Side-chain replacements in an antibody Fv against the ferredoxin DbtAb

The target is DbtAb, a dioxygenase ferredoxin from Burkholderiaceae: MGNKVYLCEVQCVPEGKMKRVDVEGLQPLAVFNVGSQFYVTSNICTHNVAVLTDGYFEGEIVECPLHGGSFNVKTGEPCSFPCEIPVKTYETVVENGKIYIAE

The starting antibody Fv is: VH: EVQLVQSGAEVKKPGASVKVSCKASGYGFNSPSLHWVRQAPGQGLEWMGRINLIYGSTNYAQKFQGRVTMTRDTSISTAYMELSRLRSDDTAVYYCARLNDDYWGQGTLVTVSS VL: QSVLTQPPSVSEAPRQRVTISCSGSSSDDDDPYIHWYQQLPGKAPKLLIYYDDERLAGVSDRFSGSKSGTSASLAISGLQSEDEADYYCAAIDKDKRSAVFGGGTKLTVL

The site takes in target Asp54 in a helix, strand residues Tyr56, Glu58, Ile61 and Glu63, and loops around Pro65 and Ser80. Binder residues carry H: or L: for heavy or light chain, numbered sequentially along each, and unprefixed residues belong to the target. Nothing here rests on measurement, since every structure and effect is predicted. Each round makes a replacement in the template, the best design so far.

Round 1. Q: Can we make L:Ile92Arg, in CDR-L3, without losing binding? A: Yes, predicted binding improves. The isoleucine has no steady contact, whereas the longer arginine donates a hydrogen bond to the backbone of target Pro65. Elsewhere, H:Arg50 trades target Tyr56 for a salt bridge with Glu63, and H:Ser33 and H:His35 settle against Tyr56, so the benefit may be partly indirect. L:Arg92 enters the template.

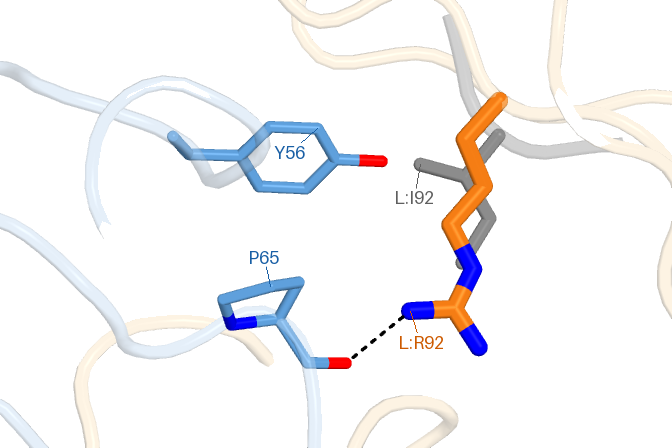
L:Ile92Arg with target Tyr56 and Pro65; in close-ups the old side chain is gray, the new one orange and the target's residues blue. Throughout, dashed lines are the polar contacts of just the one model drawn; the text goes by what most predictions agree on, which may be fewer bonds.

Round 2. Q: Would L:Arg97His, also in CDR-L3, be worth keeping? A: Not especially; predicted binding hardly changes. Histidine still lies against target Tyr56 and hydrogen-bonds to the Phe57 backbone, but gives up arginine's packing and salt bridge with Glu58. That bridge seems dispensable, and the template stands.

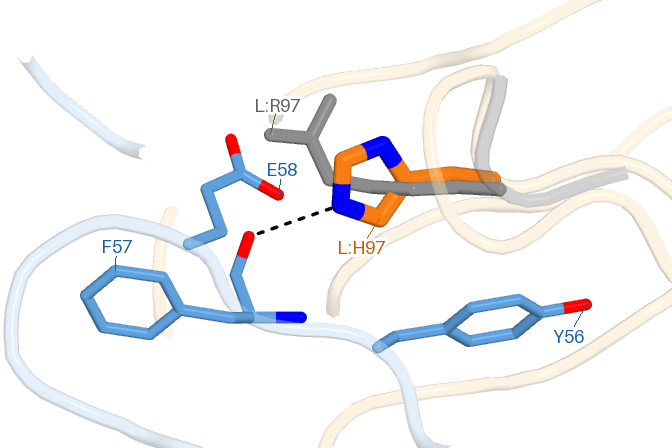
L:Arg97His with target Tyr56, Phe57 and Glu58.

Round 3. Q: What does L:Asp95Pro, in the same loop, do to affinity? A: It lowers it, by prediction. Aspartate only grazes target Lys17, and proline makes no lasting contact. Proline restricts the backbone and may reshape the loop, which could explain why H:His35 leaves target Tyr56 and H:Arg50 loses its bridge to Glu63.

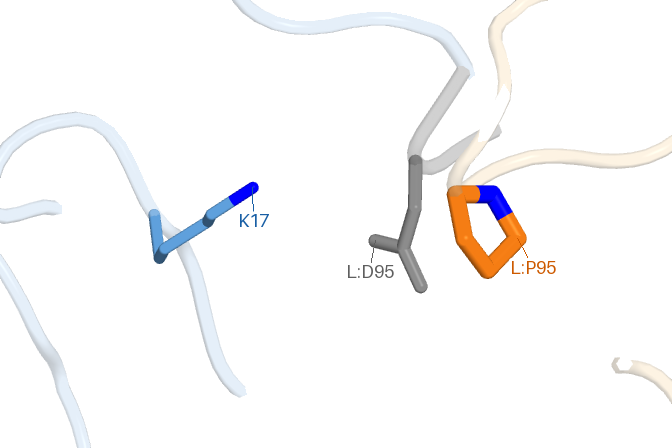
L:Asp95Pro with target Lys17.

Round 4. Q: Is H:Ser33Ile, in CDR-H1, an upgrade over the template? A: No, it is a predicted downgrade. Both side chains touch target Tyr56, but isoleucine merely rests against Glu63, where serine makes a hydrogen bond. H:Arg50 also loses its bridges to target Glu58 and Glu63. A branched hydrocarbon probably suits this polar spot poorly.

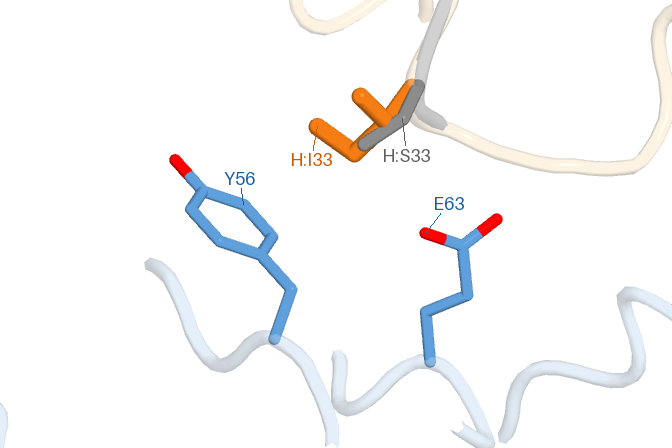
H:Ser33Ile with target Tyr56 and Glu63.

Round 5. Q: Can we introduce H:Ser31Gln, in CDR-H1, at no cost to binding? A: Yes, binding is expected to hold steady. Serine skims target Gly68 and Ser80, while glutamine reaches far enough to lean on Gly68 and hydrogen-bond to its backbone. The added bond brings no clear gain, so the template keeps serine.

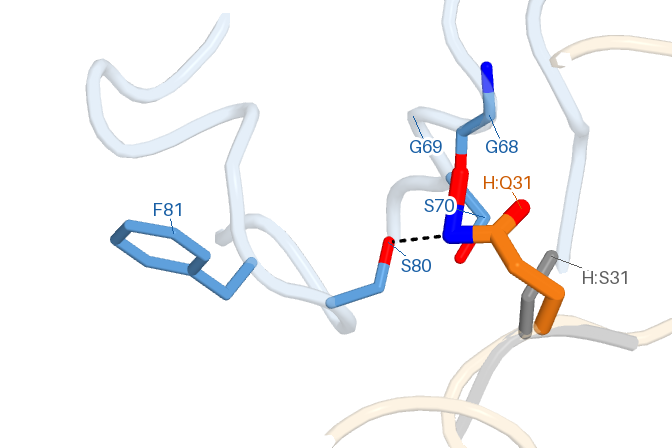
H:Ser31Gln with target Gly68, Ser70 and Ser80.

Round 6. Q: If we adopt H:Asp101Ser, in CDR-H3, is it worth keeping? A: No, modelled binding declines. Aspartate fits against target His67 and Gly68, and the shorter serine retains only His67. The H:Arg50 bridge to target Glu63 and the H:His35 contact with Tyr56 also go, suggesting that the aspartate helps seat the heavy chain.

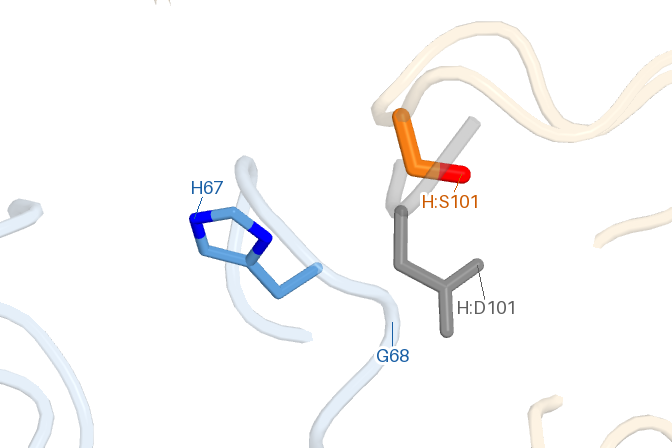
H:Asp101Ser with target His67 and Gly68.

Round 7. Q: How does L:Tyr51Glu, in CDR-L2, affect affinity? A: Predicted affinity stays about level, and so the template is unchanged. The ring's contact with target Pro65 disappears, and a negative charge arrives near Asp54. Both look unfavorable, so the contacts do not explain this tolerance.

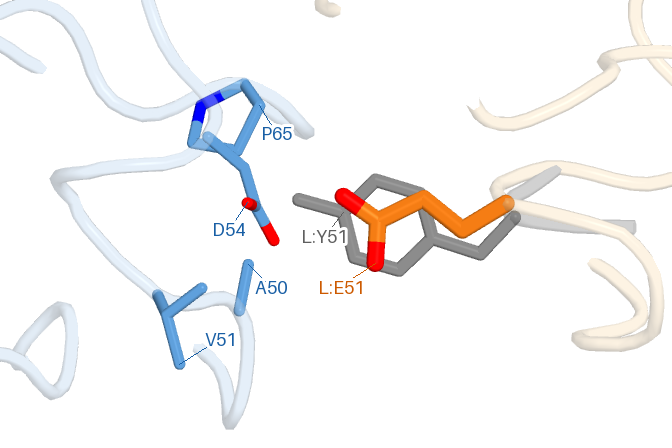
L:Tyr51Glu with target Asp54 and Pro65.

Round 8. Q: Does H:Tyr55Asn, in CDR-H2, improve on the template? A: No, it is a large predicted downgrade. Tyrosine spreads over target Glu58, Gly59 and Ile61 and hydrogen-bonds to the Glu60 backbone. Asparagine just brushes Glu58, apparently too short to cover this turn or reach its backbone.

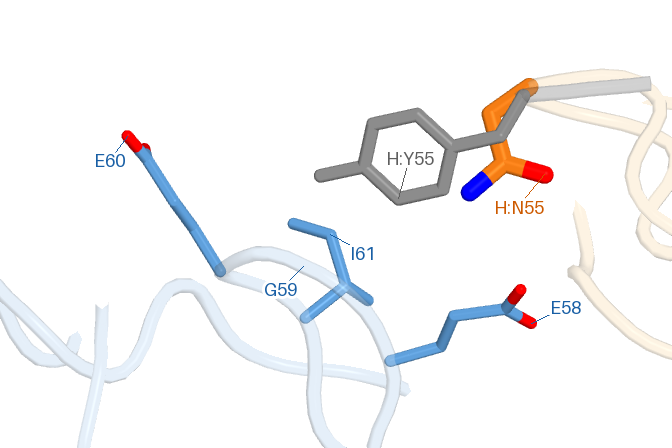
H:Tyr55Asn with target Glu58, Gly59, Glu60 and Ile61.

Round 9. Q: Is H:Ser31Lys safe for binding? A: Yes, predicted binding holds steady. Where serine makes only glancing contact, lysine hydrogen-bonds to the target Gly68 backbone, touches Ser80 and forms a salt bridge with Glu84. H:Tyr27 meanwhile leaves target Phe81. As with glutamine, extra polar contacts yield no clear gain, perhaps because they compete with water, and serine stays.

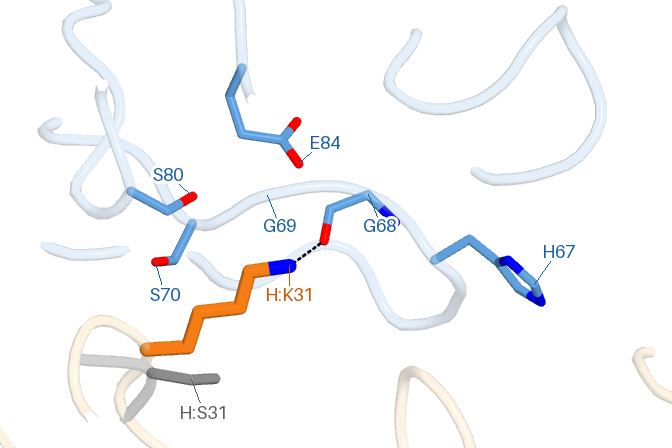
H:Ser31Lys with target Gly68, Ser80 and Glu84.

Round 10. Q: Would H:Asn100Tyr, in CDR-H3, earn its place? A: No, computed binding declines. Asparagine hydrogen-bonds to target Glu63 and the Cys64 backbone and nestles against Pro65, while its own backbone bonds to that of His67. With tyrosine only the backbone-to-backbone bond survives, and H:Ser33 and H:His35 lose target Tyr56. The ring is probably too bulky here.

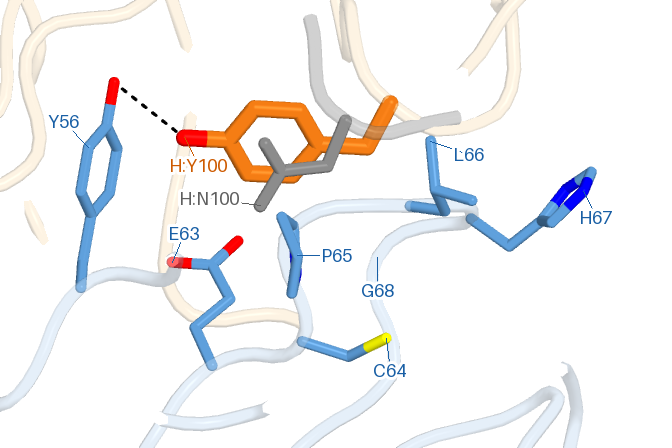
H:Asn100Tyr with target Glu63, Cys64, Pro65 and His67.

Round 11. Q: What happens to affinity with L:Arg97Lys? A: It is predicted to be essentially unchanged. Lysine keeps the contact with target Tyr56 and the hydrogen bond to the Phe57 backbone but, despite its charge, lets go of Glu58. This again suggests that the bridge adds little. The template stands.

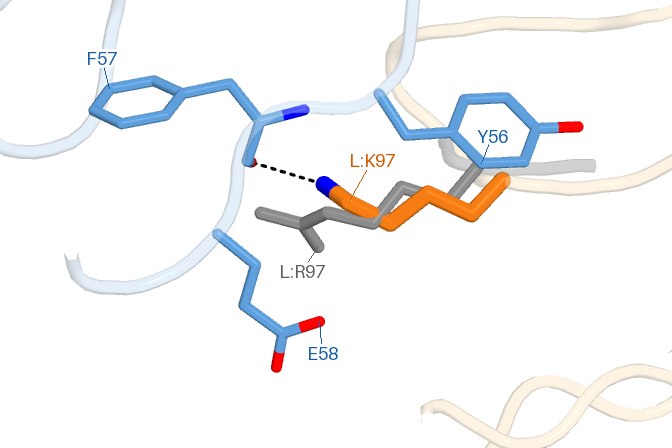
L:Arg97Lys with target Tyr56, Phe57 and Glu58.

Round 12. Q: Is L:Arg97Phe an upgrade? A: Yes, a predicted upgrade. Phenylalanine gives up both the hydrogen bond and the salt bridge, and lays its ring along target Tyr56, Phe57 and Glu58. L:Asp95 also gains a salt bridge with target Lys17. Since histidine and lysine only match arginine, broad nonpolar contact with this strand is a plausible cause. L:Phe97 joins the template.

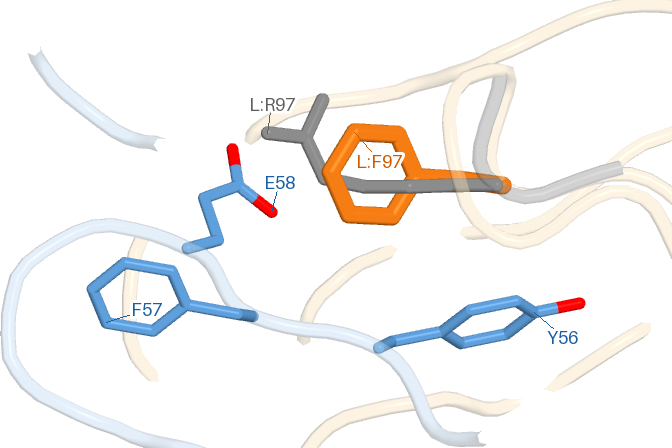
L:Arg97Phe with target Tyr56, Phe57 and Glu58.

Round 13. Q: Can we make H:Asn100Lys and preserve binding? A: No, binding is expected to drop. Lysine forms a salt bridge with target Glu63, still bonds to the Cys64 backbone and touches Tyr56 and His67. However, asparagine's Pro65 contact and backbone bond to His67 vanish, as does the bond from the H:Ser33 backbone to Glu63. Together with the tyrosine result, this suggests that a compact fit matters more than charge.

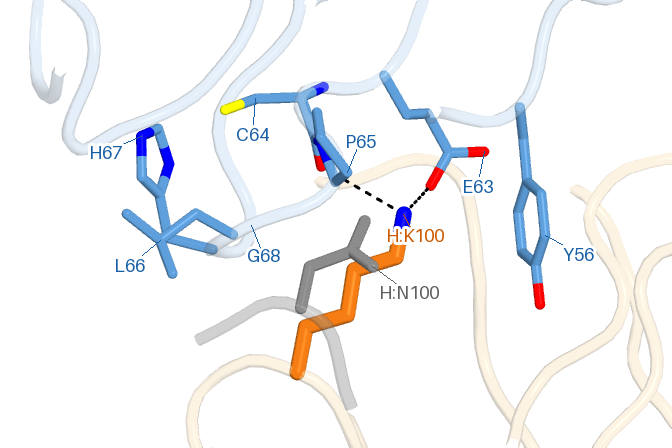
H:Asn100Lys with target Glu63, Cys64, Pro65 and His67.

Round 14. Q: Would L:Asp93Tyr, in CDR-L3, be worth adopting? A: No, predicted binding declines. Aspartate scarcely meets target Tyr56, and tyrosine finds no steady partner. The cost seems indirect, because neighboring L:Arg92 loses its bond to target Pro65, H:Arg50 its bridge to Glu63, and H:His35 its contact with Tyr56.

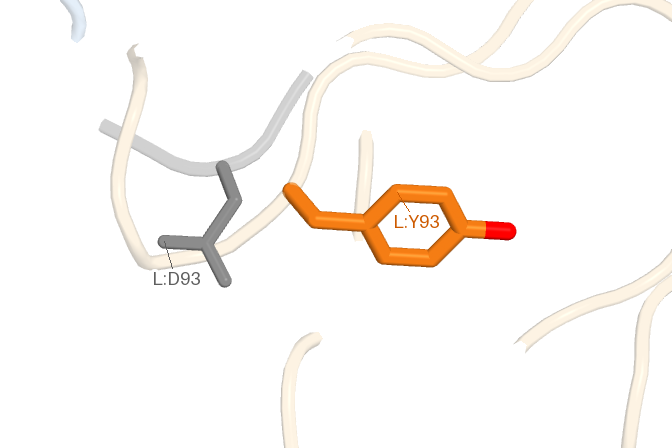
L:Asp93Tyr, with no target residue close enough to be drawn.

Round 15. Q: What does L:Tyr33Ser, in CDR-L1, do to affinity? A: It leaves modelled affinity about where it is. In this template the tyrosine only skirts target Asp54, so there is probably little to lose when serine falls out of reach. The template keeps tyrosine.

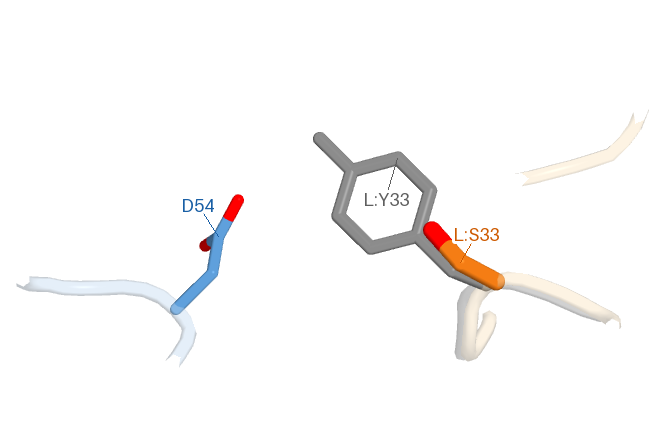
L:Tyr33Ser with target Asp54.

Round 16. Q: With L:Phe97 now present, is H:Tyr55Asn an upgrade? A: No, it is again a large predicted downgrade. Tyrosine's cover of target Gly59 and Ile61 and its bond to the Glu60 backbone give way to a faint touch on Glu58. The light-chain change evidently does not make this ring expendable.

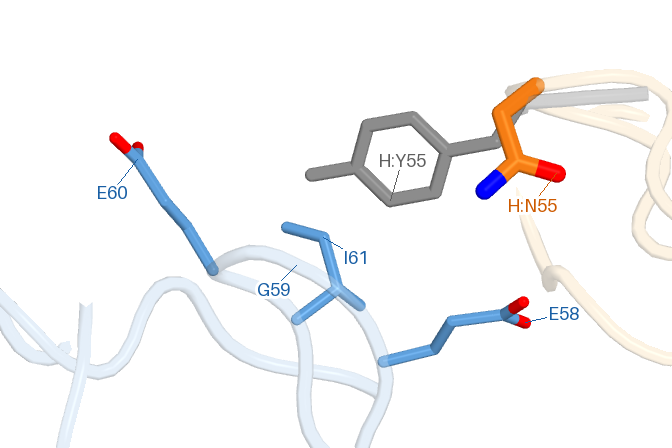
H:Tyr55Asn with target Glu58, Gly59, Glu60 and Ile61.

Round 17. Q: Can we bring in L:Tyr51Lys without sacrificing binding? A: Yes, predicted binding improves. Lysine exchanges the ring's contacts with target Ala50 and Pro65 for a salt bridge with Asp54, and L:Tyr50 picks up Pro65. Glutamate also removes the ring but brings no gain, so the positive charge is the likely benefit. L:Lys51 enters the template.

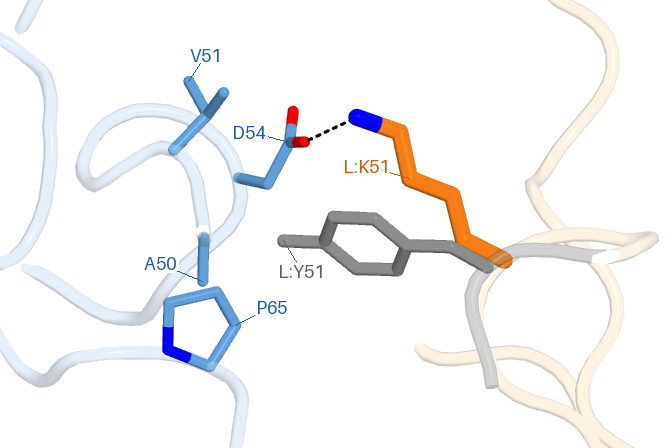
L:Tyr51Lys with target Ala50, Asp54 and Pro65.

Round 18. Q: Would the framework replacement L:Tyr50Glu be worth keeping? A: No, computed binding declines. Tyrosine rests on target Pro65 and Leu66, whereas glutamate keeps Leu66, loses Pro65 and hydrogen-bonds to His67. The L:Lys51 bridge to target Asp54 also breaks, possibly because the new acid competes for the lysine.

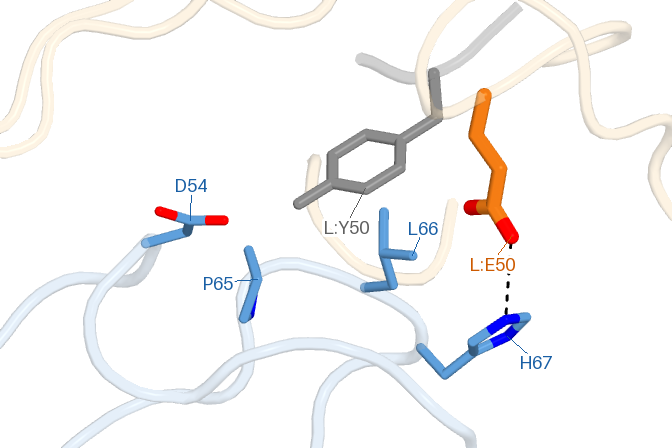
L:Tyr50Glu with target Asp54, Pro65, Leu66 and His67.

The best design overall carries L:Ile92Arg, L:Arg97Phe and L:Tyr51Lys. It is predicted to bind far better than the start, and its interface is modelled with confidence.

Its sequence is: VH: EVQLVQSGAEVKKPGASVKVSCKASGYGFNSPSLHWVRQAPGQGLEWMGRINLIYGSTNYAQKFQGRVTMTRDTSISTAYMELSRLRSDDTAVYYCARLNDDYWGQGTLVTVSS VL: QSVLTQPPSVSEAPRQRVTISCSGSSSDDDDPYIHWYQQLPGKAPKLLIYKDDERLAGVSDRFSGSKSGTSASLAISGLQSEDEADYYCAARDKDKFSAVFGGGTKLTVL

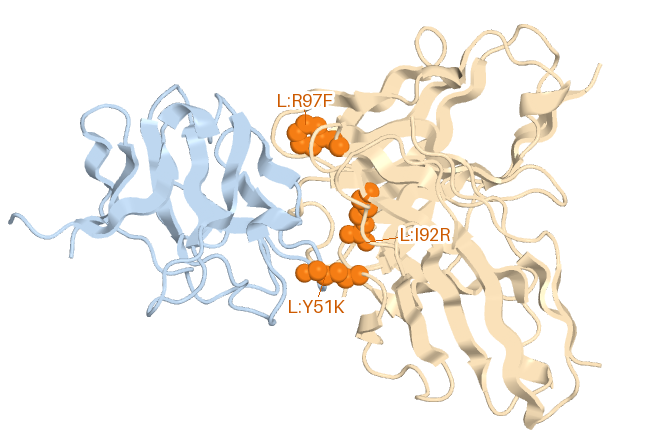
The whole final complex, with the target pale blue, the binder pale orange and the side chains that differ from the start as orange spheres.

What, then, does this target want from a binder? The predictions favor aromatic cover at H:55 over the turn from target Glu58 to Ile61, where losing the ring costs most. They also favor phenylalanine at L:97 along the Tyr56 strand, and tyrosine at L:50 over Pro65 and Leu66. Around target Glu63 and the loop that follows, they favor compact polar side chains: H:Ser33, H:Asn100 and H:Asp101.

Positive residues are favored where they have a suitable partner, with L:Lys51 at target Asp54 and L:Arg92 at the Pro65 backbone. H:Arg50, never itself replaced, bridges target Glu58 and Glu63, and many of the weaker predicted designs lose one or both of those bridges. A new salt bridge is no guarantee, as lysine at H:31 and H:100 shows.

H:31 and L:33 tolerate the replacements tried. The predictions argue against shrinking H:Tyr55 or H:Asp101, adding bulk at H:33 or H:100, placing an acid at L:50, and putting tyrosine at L:93 or proline at L:95, positions that may support the interface through the shape of their loop.